# Tuning a nanobody against a Chryseobacterium DUF6759 domain-containing protein

The surface this nanobody covered was a face of β-strands, together with a stretch of helix near the target's N-terminus. The target was a DUF6759 domain-containing protein from Chryseobacterium, possibly just one domain of it. All structures and binding outcomes here were computed, and none was measured.

Target sequence: MNPAAQTEREYQALIKTYKPETTDVLNSLLNDSSNSPNVSVSVENKSNCNMVLTISGNNYFKKIPIAANKTGSAMVPKNQNYNLSGMLCNSVYQKTKYIAGSFSIKLSN

Starting nanobody: QVQLQESGGGLVQPGGSLRLSCAASGTISSFSYLGWYRQAPGKERELVASIGSFNITNYAESVEGRFTISRDNVKNTLYLQMNSLKPEDTAMYYCRDLERDSWGQGTQVTVSS

A model of the two together, with the target as the first chain:
């Protein structure tokens, strides 16, 4: 099974139980809370394939299903390094990022 | 649920090598996200290395180039090859399934002359 097909299978399984954090992210962006321990991460999937984005830190792990041409987001504890990884169709994406404030990124292959 | 058991720790001289193993009782797959953590006395547990979907790996800066994480999904086993060991690598090493938040019991690595 090729990487895109394996990813689609994982995506379909994950969306059955996934609880979006959209409200929490929106509240964070709309409120002036410099003392919040968490910040938002938003990732736009600019591909025609569904993807599963993994965000991992020292004490944080989350898989986010992101449909083709859509944006996924999550709240993460601030002031630590994160590894963001996943398959963008048949291409590997990985980035290590120190996140101290709200962060967004667009992924294209 | 996955149960995890580490082995392969021990006493080794600086510059030496050890290979840690982590046996999983449940099936691990290409989608599993697994890692090795360590905890030295008086310090917080820290990530050493992780391996995720499609064998995408990540390493702590302090071990990059010296340690290699790998897995065998047929044997349901996670490995950590530790080369060029230093006294500061002395710690209890834990295997973790990050998605299920499952931990092994740990195996001690001591690097001392």
């Amino acid at each position: 099974m090729n990487p895109a097909a394996q990813t689609e299978r994982e995506y379909q399984a994950l969306i059955k139980t996934y609880k979006p954090e959209t409200t929490d992210v929106l509240n964070s962006l709309l409120n002036d809370s410099s003392n919040s321990p968490n910040v938002s991460v938003s990732v736009e999937n600019k591909s025609n394939c569904n993807m599963v984005l993994t965000i991992s830190g020292n004490n944080y792990f989350k898989k986010i299903p992101i449909a083709a041409n859509k944006t996924g987001s999550a709240m993460v504890p601030k002031n630590q390094n994160y590894n963001l990884s996943g398959m963008l169709c048949n291409s590997v994406y990985q980035k290590t990022k120190y996140i101290a404030g709200s962060f967004s990124i667009k992924l294209s292959n | 649920q996955v149960q995890l058991q580490e082995s392969g720790g021990g006493l080794v001289q600086p510059g030496g090598s050890l290979r840690l193993s982590c046996a999983a009782s449940g099936t691990i797959s290409s989608f599993s996200y697994l890692g090795w953590y360590r905890q030295a006395p008086g310090k917080e547990r820290e990530l050493v290395a992780s391996i995720g979907s499609f064998n995408i790996t990540n390493y702590a800066e302090s071990v990059e180039g010296r340690f290699t994480i790998s897995r065998d999904n047929v044997k349901n086993t996670l490995y950590l090859q530790m080369n060029s060991l230093k006294p500061e690598d002395t710690a209890m090493y834990y295997c973790r399934d990050l998605e299920r938040d499952s931990w092994g019991q740990g195996t001690q690595v001591t690097v001392s002359s």

Numbering runs sequentially along each chain, with no antibody scheme. Each variant was built on the running best and compared with it. Mutations are always in the binder.

## CDR1 and its neighbours along the helix and sheet

The first mutation was F31W. In CDR1, F31 lay against the target's helical Q6 and E10, and its backbone hydrogen-bonded to target K63. Carrying F31W, the binder was predicted to attach about as firmly as before. Tryptophan kept those contacts, while binder E99 came close to the like charge of target E10. The larger ring apparently added nothing useful.

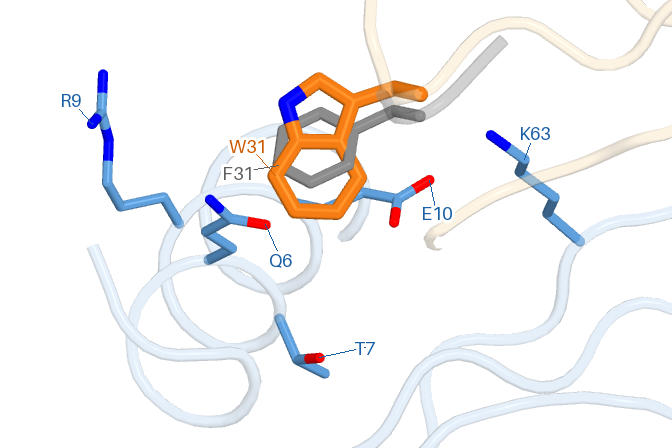
F31W near target Q6, E10 and K63, with the old side chain gray, the new one orange and target residues blue. Dashes in these pictures mark polar contacts in a single prediction; a bond that most other predictions lack is treated as absent in the text.

Next came F54L/E99W. F54 in CDR2 rested on target P3, Q6 and M87, and E99 in CDR3 contacted target F61 and formed a salt bridge with K63. This variant's predicted binding fell far below the running best, and it could not be placed reliably on the target. Losing the aromatic ring, the charge pair or both could have been responsible.

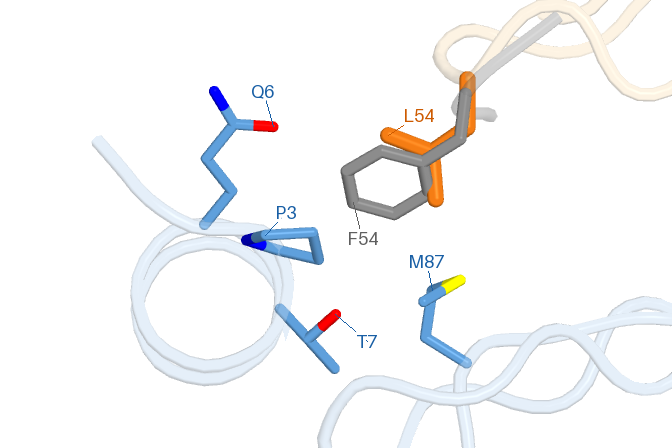
F54L laid onto the earlier design's pose, with target P3, Q6, T7 and M87.

F31M replaced the ring beside target Q6 and E10 with a flexible thioether chain. The binder with F31M was a stronger predicted hit and became the running best. Methionine kept the E10 contact and the backbone bond to K63 but left Q6. Since tryptophan had not helped, a slimmer side chain may have fitted more easily against this polar helix surface.

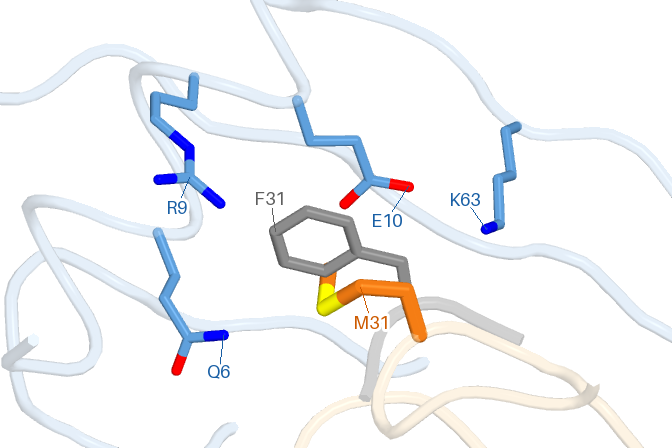
F31M with target Q6, R9, E10 and K63.

L98M changed a CDR3 residue that leaned on target F61. With this variant, binding was expected to stay about level, so the running best stood. Methionine also met F61, suggesting that either aliphatic side chain could cover that ring.

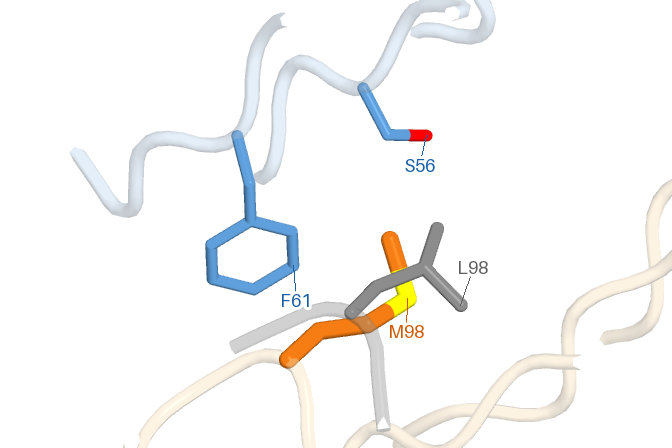
L98M with target S56 and F61.

Y33G removed a CDR1 side chain that lay across target T54 and F61 and, in the running best, hydrogen-bonded to N83. Against that baseline, Y33G lowered predicted affinity. Glycine only grazed F61, and binder M31 lost its contact with target E10. New contacts from binder S32 to target K63 and binder I56 to target S85 did not compensate. Tyrosine probably suited the sheet because it offered both a broad ring and a hydroxyl.

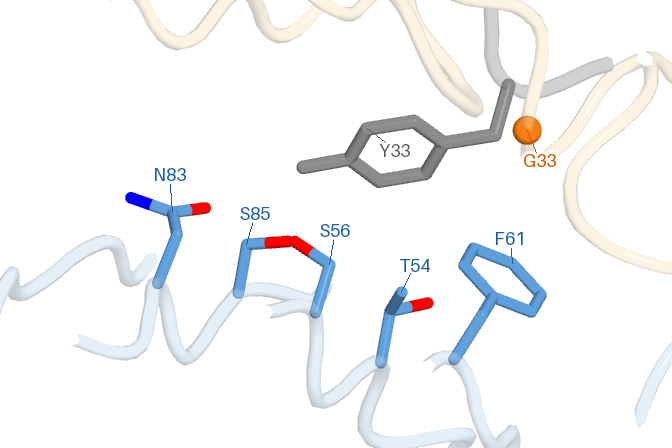
Y33G with target T54, S56, F61, N83 and S85.

Y33R/E99A changed the same tyrosine along with the glutamate paired to target K63. Carrying both, the binder was predicted to attach far less firmly, and no dependable binding geometry emerged. Adding a positive charge and removing a negative one near a target lysine could have been unfavorable, but the two effects could not be separated.

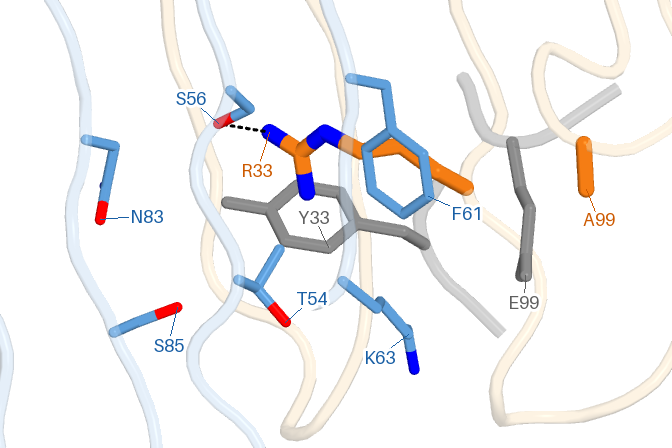
Y33R/E99A with target T54, S56, F61, K63, N83 and S85.

## CDR2 and CDR3 across the target face

S53E/R96Y altered S53 in CDR2, which only brushed target E10 and K63, and R96 in CDR3, which hydrogen-bonded to the backbone of the target's loop residue N58. Its predicted binding badly underperformed the running best, and its position on the target was uncertain. The new glutamate might have been repelled by E10, or the arginine might have been needed.

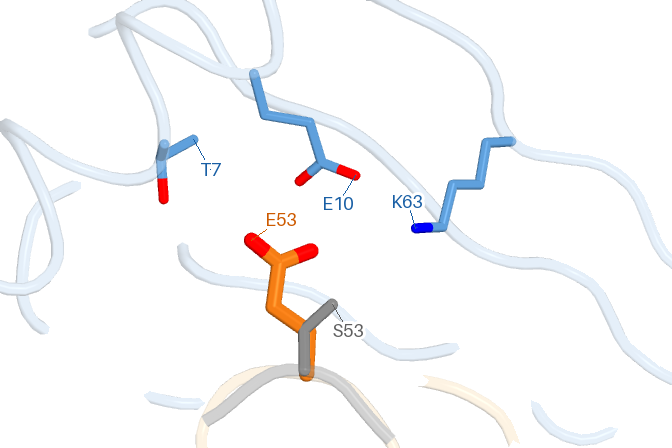
S53E laid onto the earlier design's pose, with target T7, E10 and K63.

S32T/L98M paired a change at CDR1's S32, which had no consistent target contact, with another try at the leucine on target F61. This binder was a much stronger predicted hit, and both mutations were carried forward. T32 still had no lasting contact, and M98 stayed on F61. Elsewhere, binder Y33 gained target K63, binder I56 traded target Q94 for S85, and binder N58 hydrogen-bonded to target N83. L98M alone had been neutral, so S32T probably mattered, alone or in combination. Its β-branched side chain may have steadied the loop.

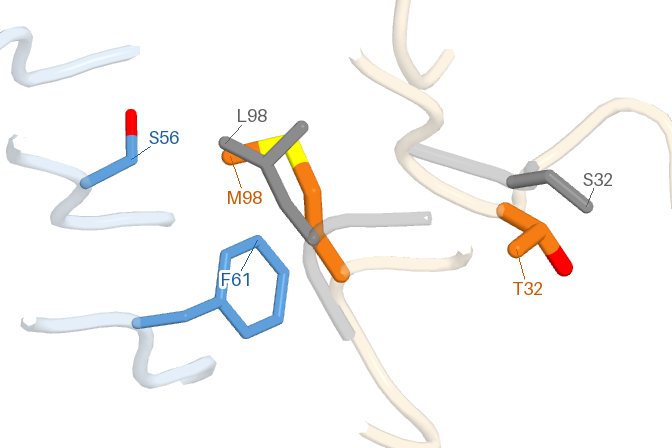
S32T/L98M with target S56 and F61.

S30R/F54L changed CDR1's S30, which skimmed target Q6, and the phenylalanine on target P3, Q6 and M87. Binding was expected to decrease sharply relative to the running best. Yet R30 lay against Q6 and hydrogen-bonded to it, and L54 kept the ring's partners, although binder I56 lost target S85. The contacts explained little of the drop. Leucine may have filled the site less well, but R30 could also have contributed.

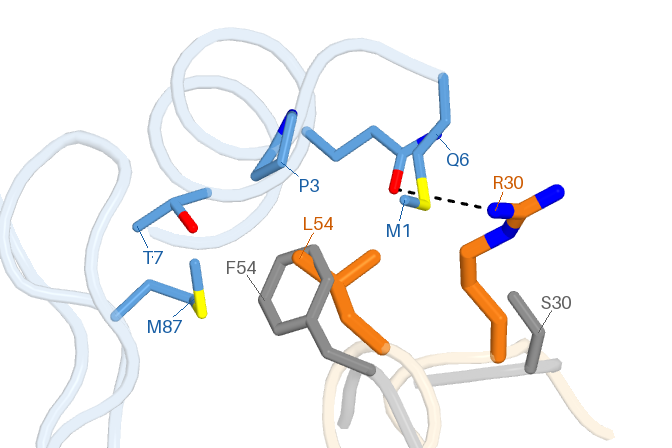
S30R/F54L with target M1, P3, Q6, T7 and M87.

N58Y replaced the binder's CDR2 asparagine, which touched target N83 and hydrogen-bonded to it. The mutation kept predicted affinity near baseline and was not retained. Tyrosine stayed against N83 without the hydrogen bond, so that bond was perhaps dispensable or offset by the ring's surface.

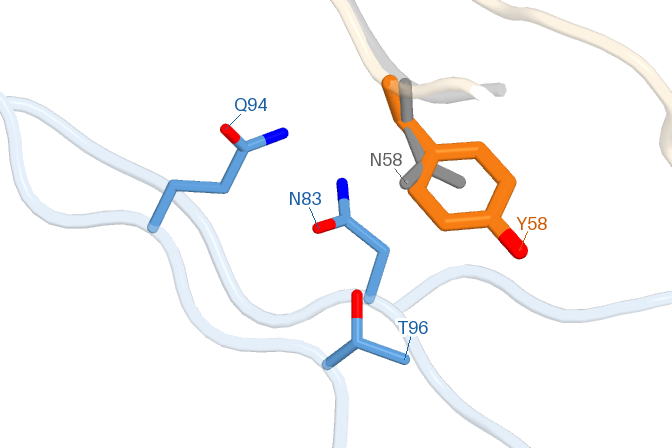
Binder mutation N58Y with target N83, Q94 and T96.

## Positions facing the helix and K63

M31F restored the original residue where methionine now held only the backbone bond to target K63. With M31F, the binder was predicted to attach far less firmly. Phenylalanine kept the bond and reached target Q6 and E10, while binder I56 lost target S85. A rigid ring here may have shifted the nanobody's seating, so touching more of the helix was no guarantee of a better fit.

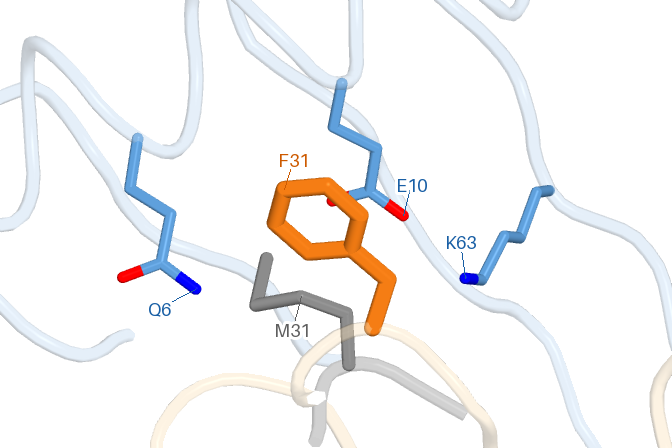
M31F with target Q6, E10 and K63.

F54Y/T57K added a hydroxyl to the ring on target P3, Q6 and M87 and replaced CDR2's T57, whose backbone bonded to target Q94. The variant's predicted binding underperformed the running best. Y54 kept its partners and hydrogen-bonded to target T7, K57 kept the backbone bond, and binder I56 regained Q94. These contacts did not explain the decline. Burying a hydroxyl or losing a strand-favoring threonine might have carried a cost.

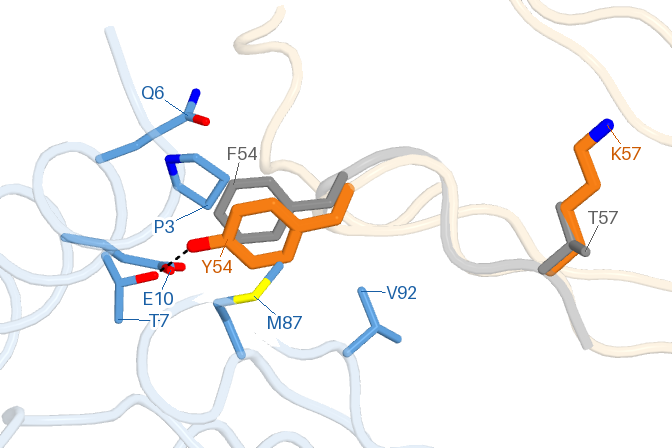
F54Y/T57K with target P3, Q6, T7, E10, M87 and V92.

S53L/T57L put leucines at the serine bordering target E10 and K63 and the threonine bonded to Q94. This binder was a far weaker predicted hit. L53 only grazed target Q6 and E10, and L57 preserved the backbone bond. However, binder M31 lost its bond to K63, and binder E99 approached E10. Bulk at 53 may have disturbed that charged corner, though T57L could not be ruled out.

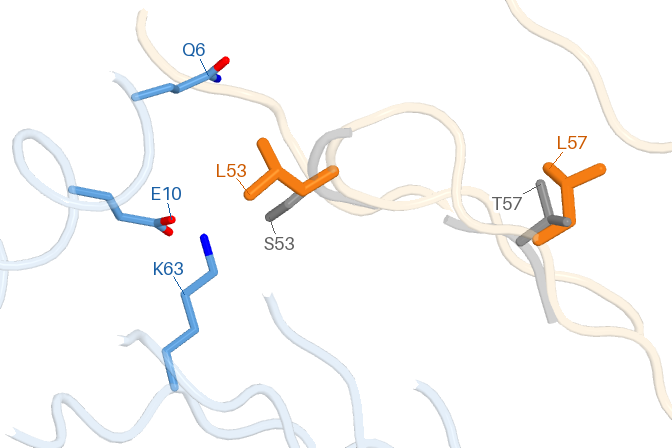
S53L/T57L with target Q6, E10 and K63.

E99D shortened the acid that contacted target F61 and paired with K63. Binding was expected to increase, making this variant the running best. Aspartate kept both partners and the salt bridge, despite sitting near the like charge of target E10. Binder M31 gained target Q6, and framework residue L47 met target G57. The shorter side chain may have let the nanobody settle closer.

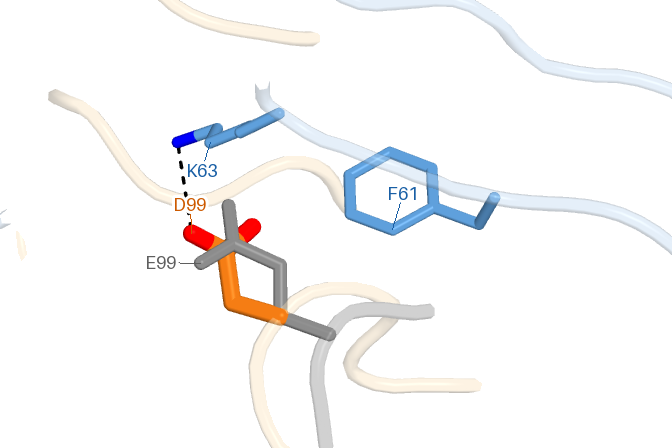
E99D with target F61 and K63.

## The sheet and its edge by M87

Y33G/I56L removed the tyrosine, now lying on target T54, F61 and K63 and bonded to S85, and changed the CDR2 isoleucine on target S85, G86 and V92. Together they greatly lowered predicted affinity. G33 hardly reached F61 and K63, L56 kept only V92, and binder M31 lost Q6, E10 and its K63 bond. Binder T32 and S53 formed hydrogen bonds to target K63 and E10, respectively, without rescuing it. Y33G had already hurt alone, so the share due to I56L was unclear.

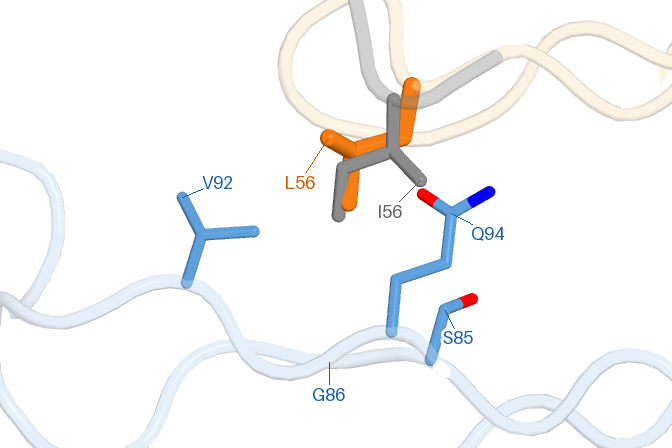
I56L with target S85, G86, V92 and Q94.

F54L/R96Y changed the ring on target P3, Q6 and M87 and the arginine that by now only brushed target F61. Carrying this pair, the binder was predicted to attach far less firmly, with no trustworthy placement on the target. Each mutation had appeared in other poor combinations, but neither was tested alone, so the cause stayed unresolved.

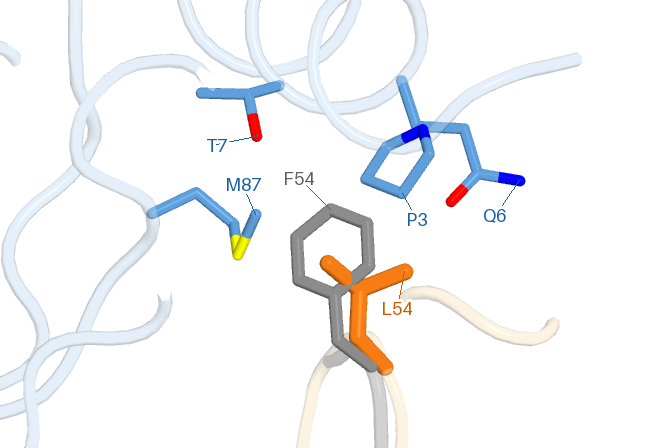
F54L with target P3, Q6, T7 and M87.

## What this surface asks of a binder

The best design overall carried F31M/S32T/L98M/E99D. It was predicted to bind far better than the starting nanobody, and its interface was modelled with confidence.

Final nanobody: QVQLQESGGGLVQPGGSLRLSCAASGTISSMTYLGWYRQAPGKERELVASIGSFNITNYAESVEGRFTISRDNVKNTLYLQMNSLKPEDTAMYYCRDMDRDSWGQGTQVTVSS

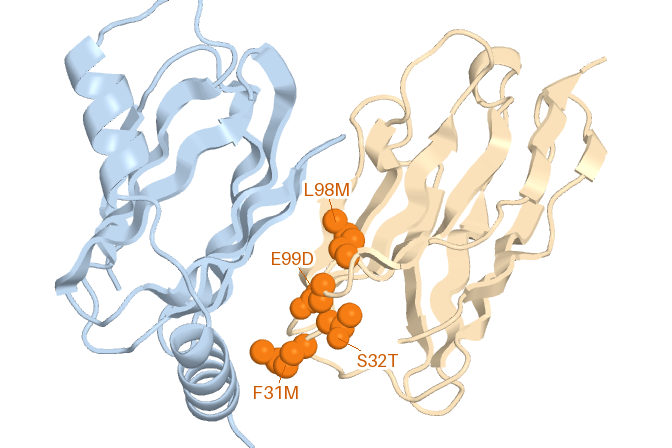
The whole final complex, with the target pale blue, the binder pale orange and side chains that differ from the start as orange spheres.

The predictions favored flexible methionine over an aromatic at binder position 31, beside target Q6 and E10, and threonine at 32, probably for loop shape. They favored tyrosine at 33, spanning target T54, F61 and K63, and a short acid at 99 to pair with K63. At 98, leucine and methionine both covered target F61, though the large predicted gain with T32 was seen only alongside methionine.

In CDR2, the best model used F54 against target P3, Q6 and M87, I56 against target S85, G86 and V92, and the backbone of T57 to bond with target Q94. Binder position 58 accepted asparagine or tyrosine beside target N83.

The clearest things to avoid were glycine at 33 and a return to phenylalanine at 31. Variants that replaced F54, I56, T57 or R96, enlarged S30 or S53, or removed the charge at 99 also fared poorly, but always with a second mutation present. Overall, the predictions favored keeping the aromatics at 33 and 54 and the K63 salt bridge, with modest changes in shape around them.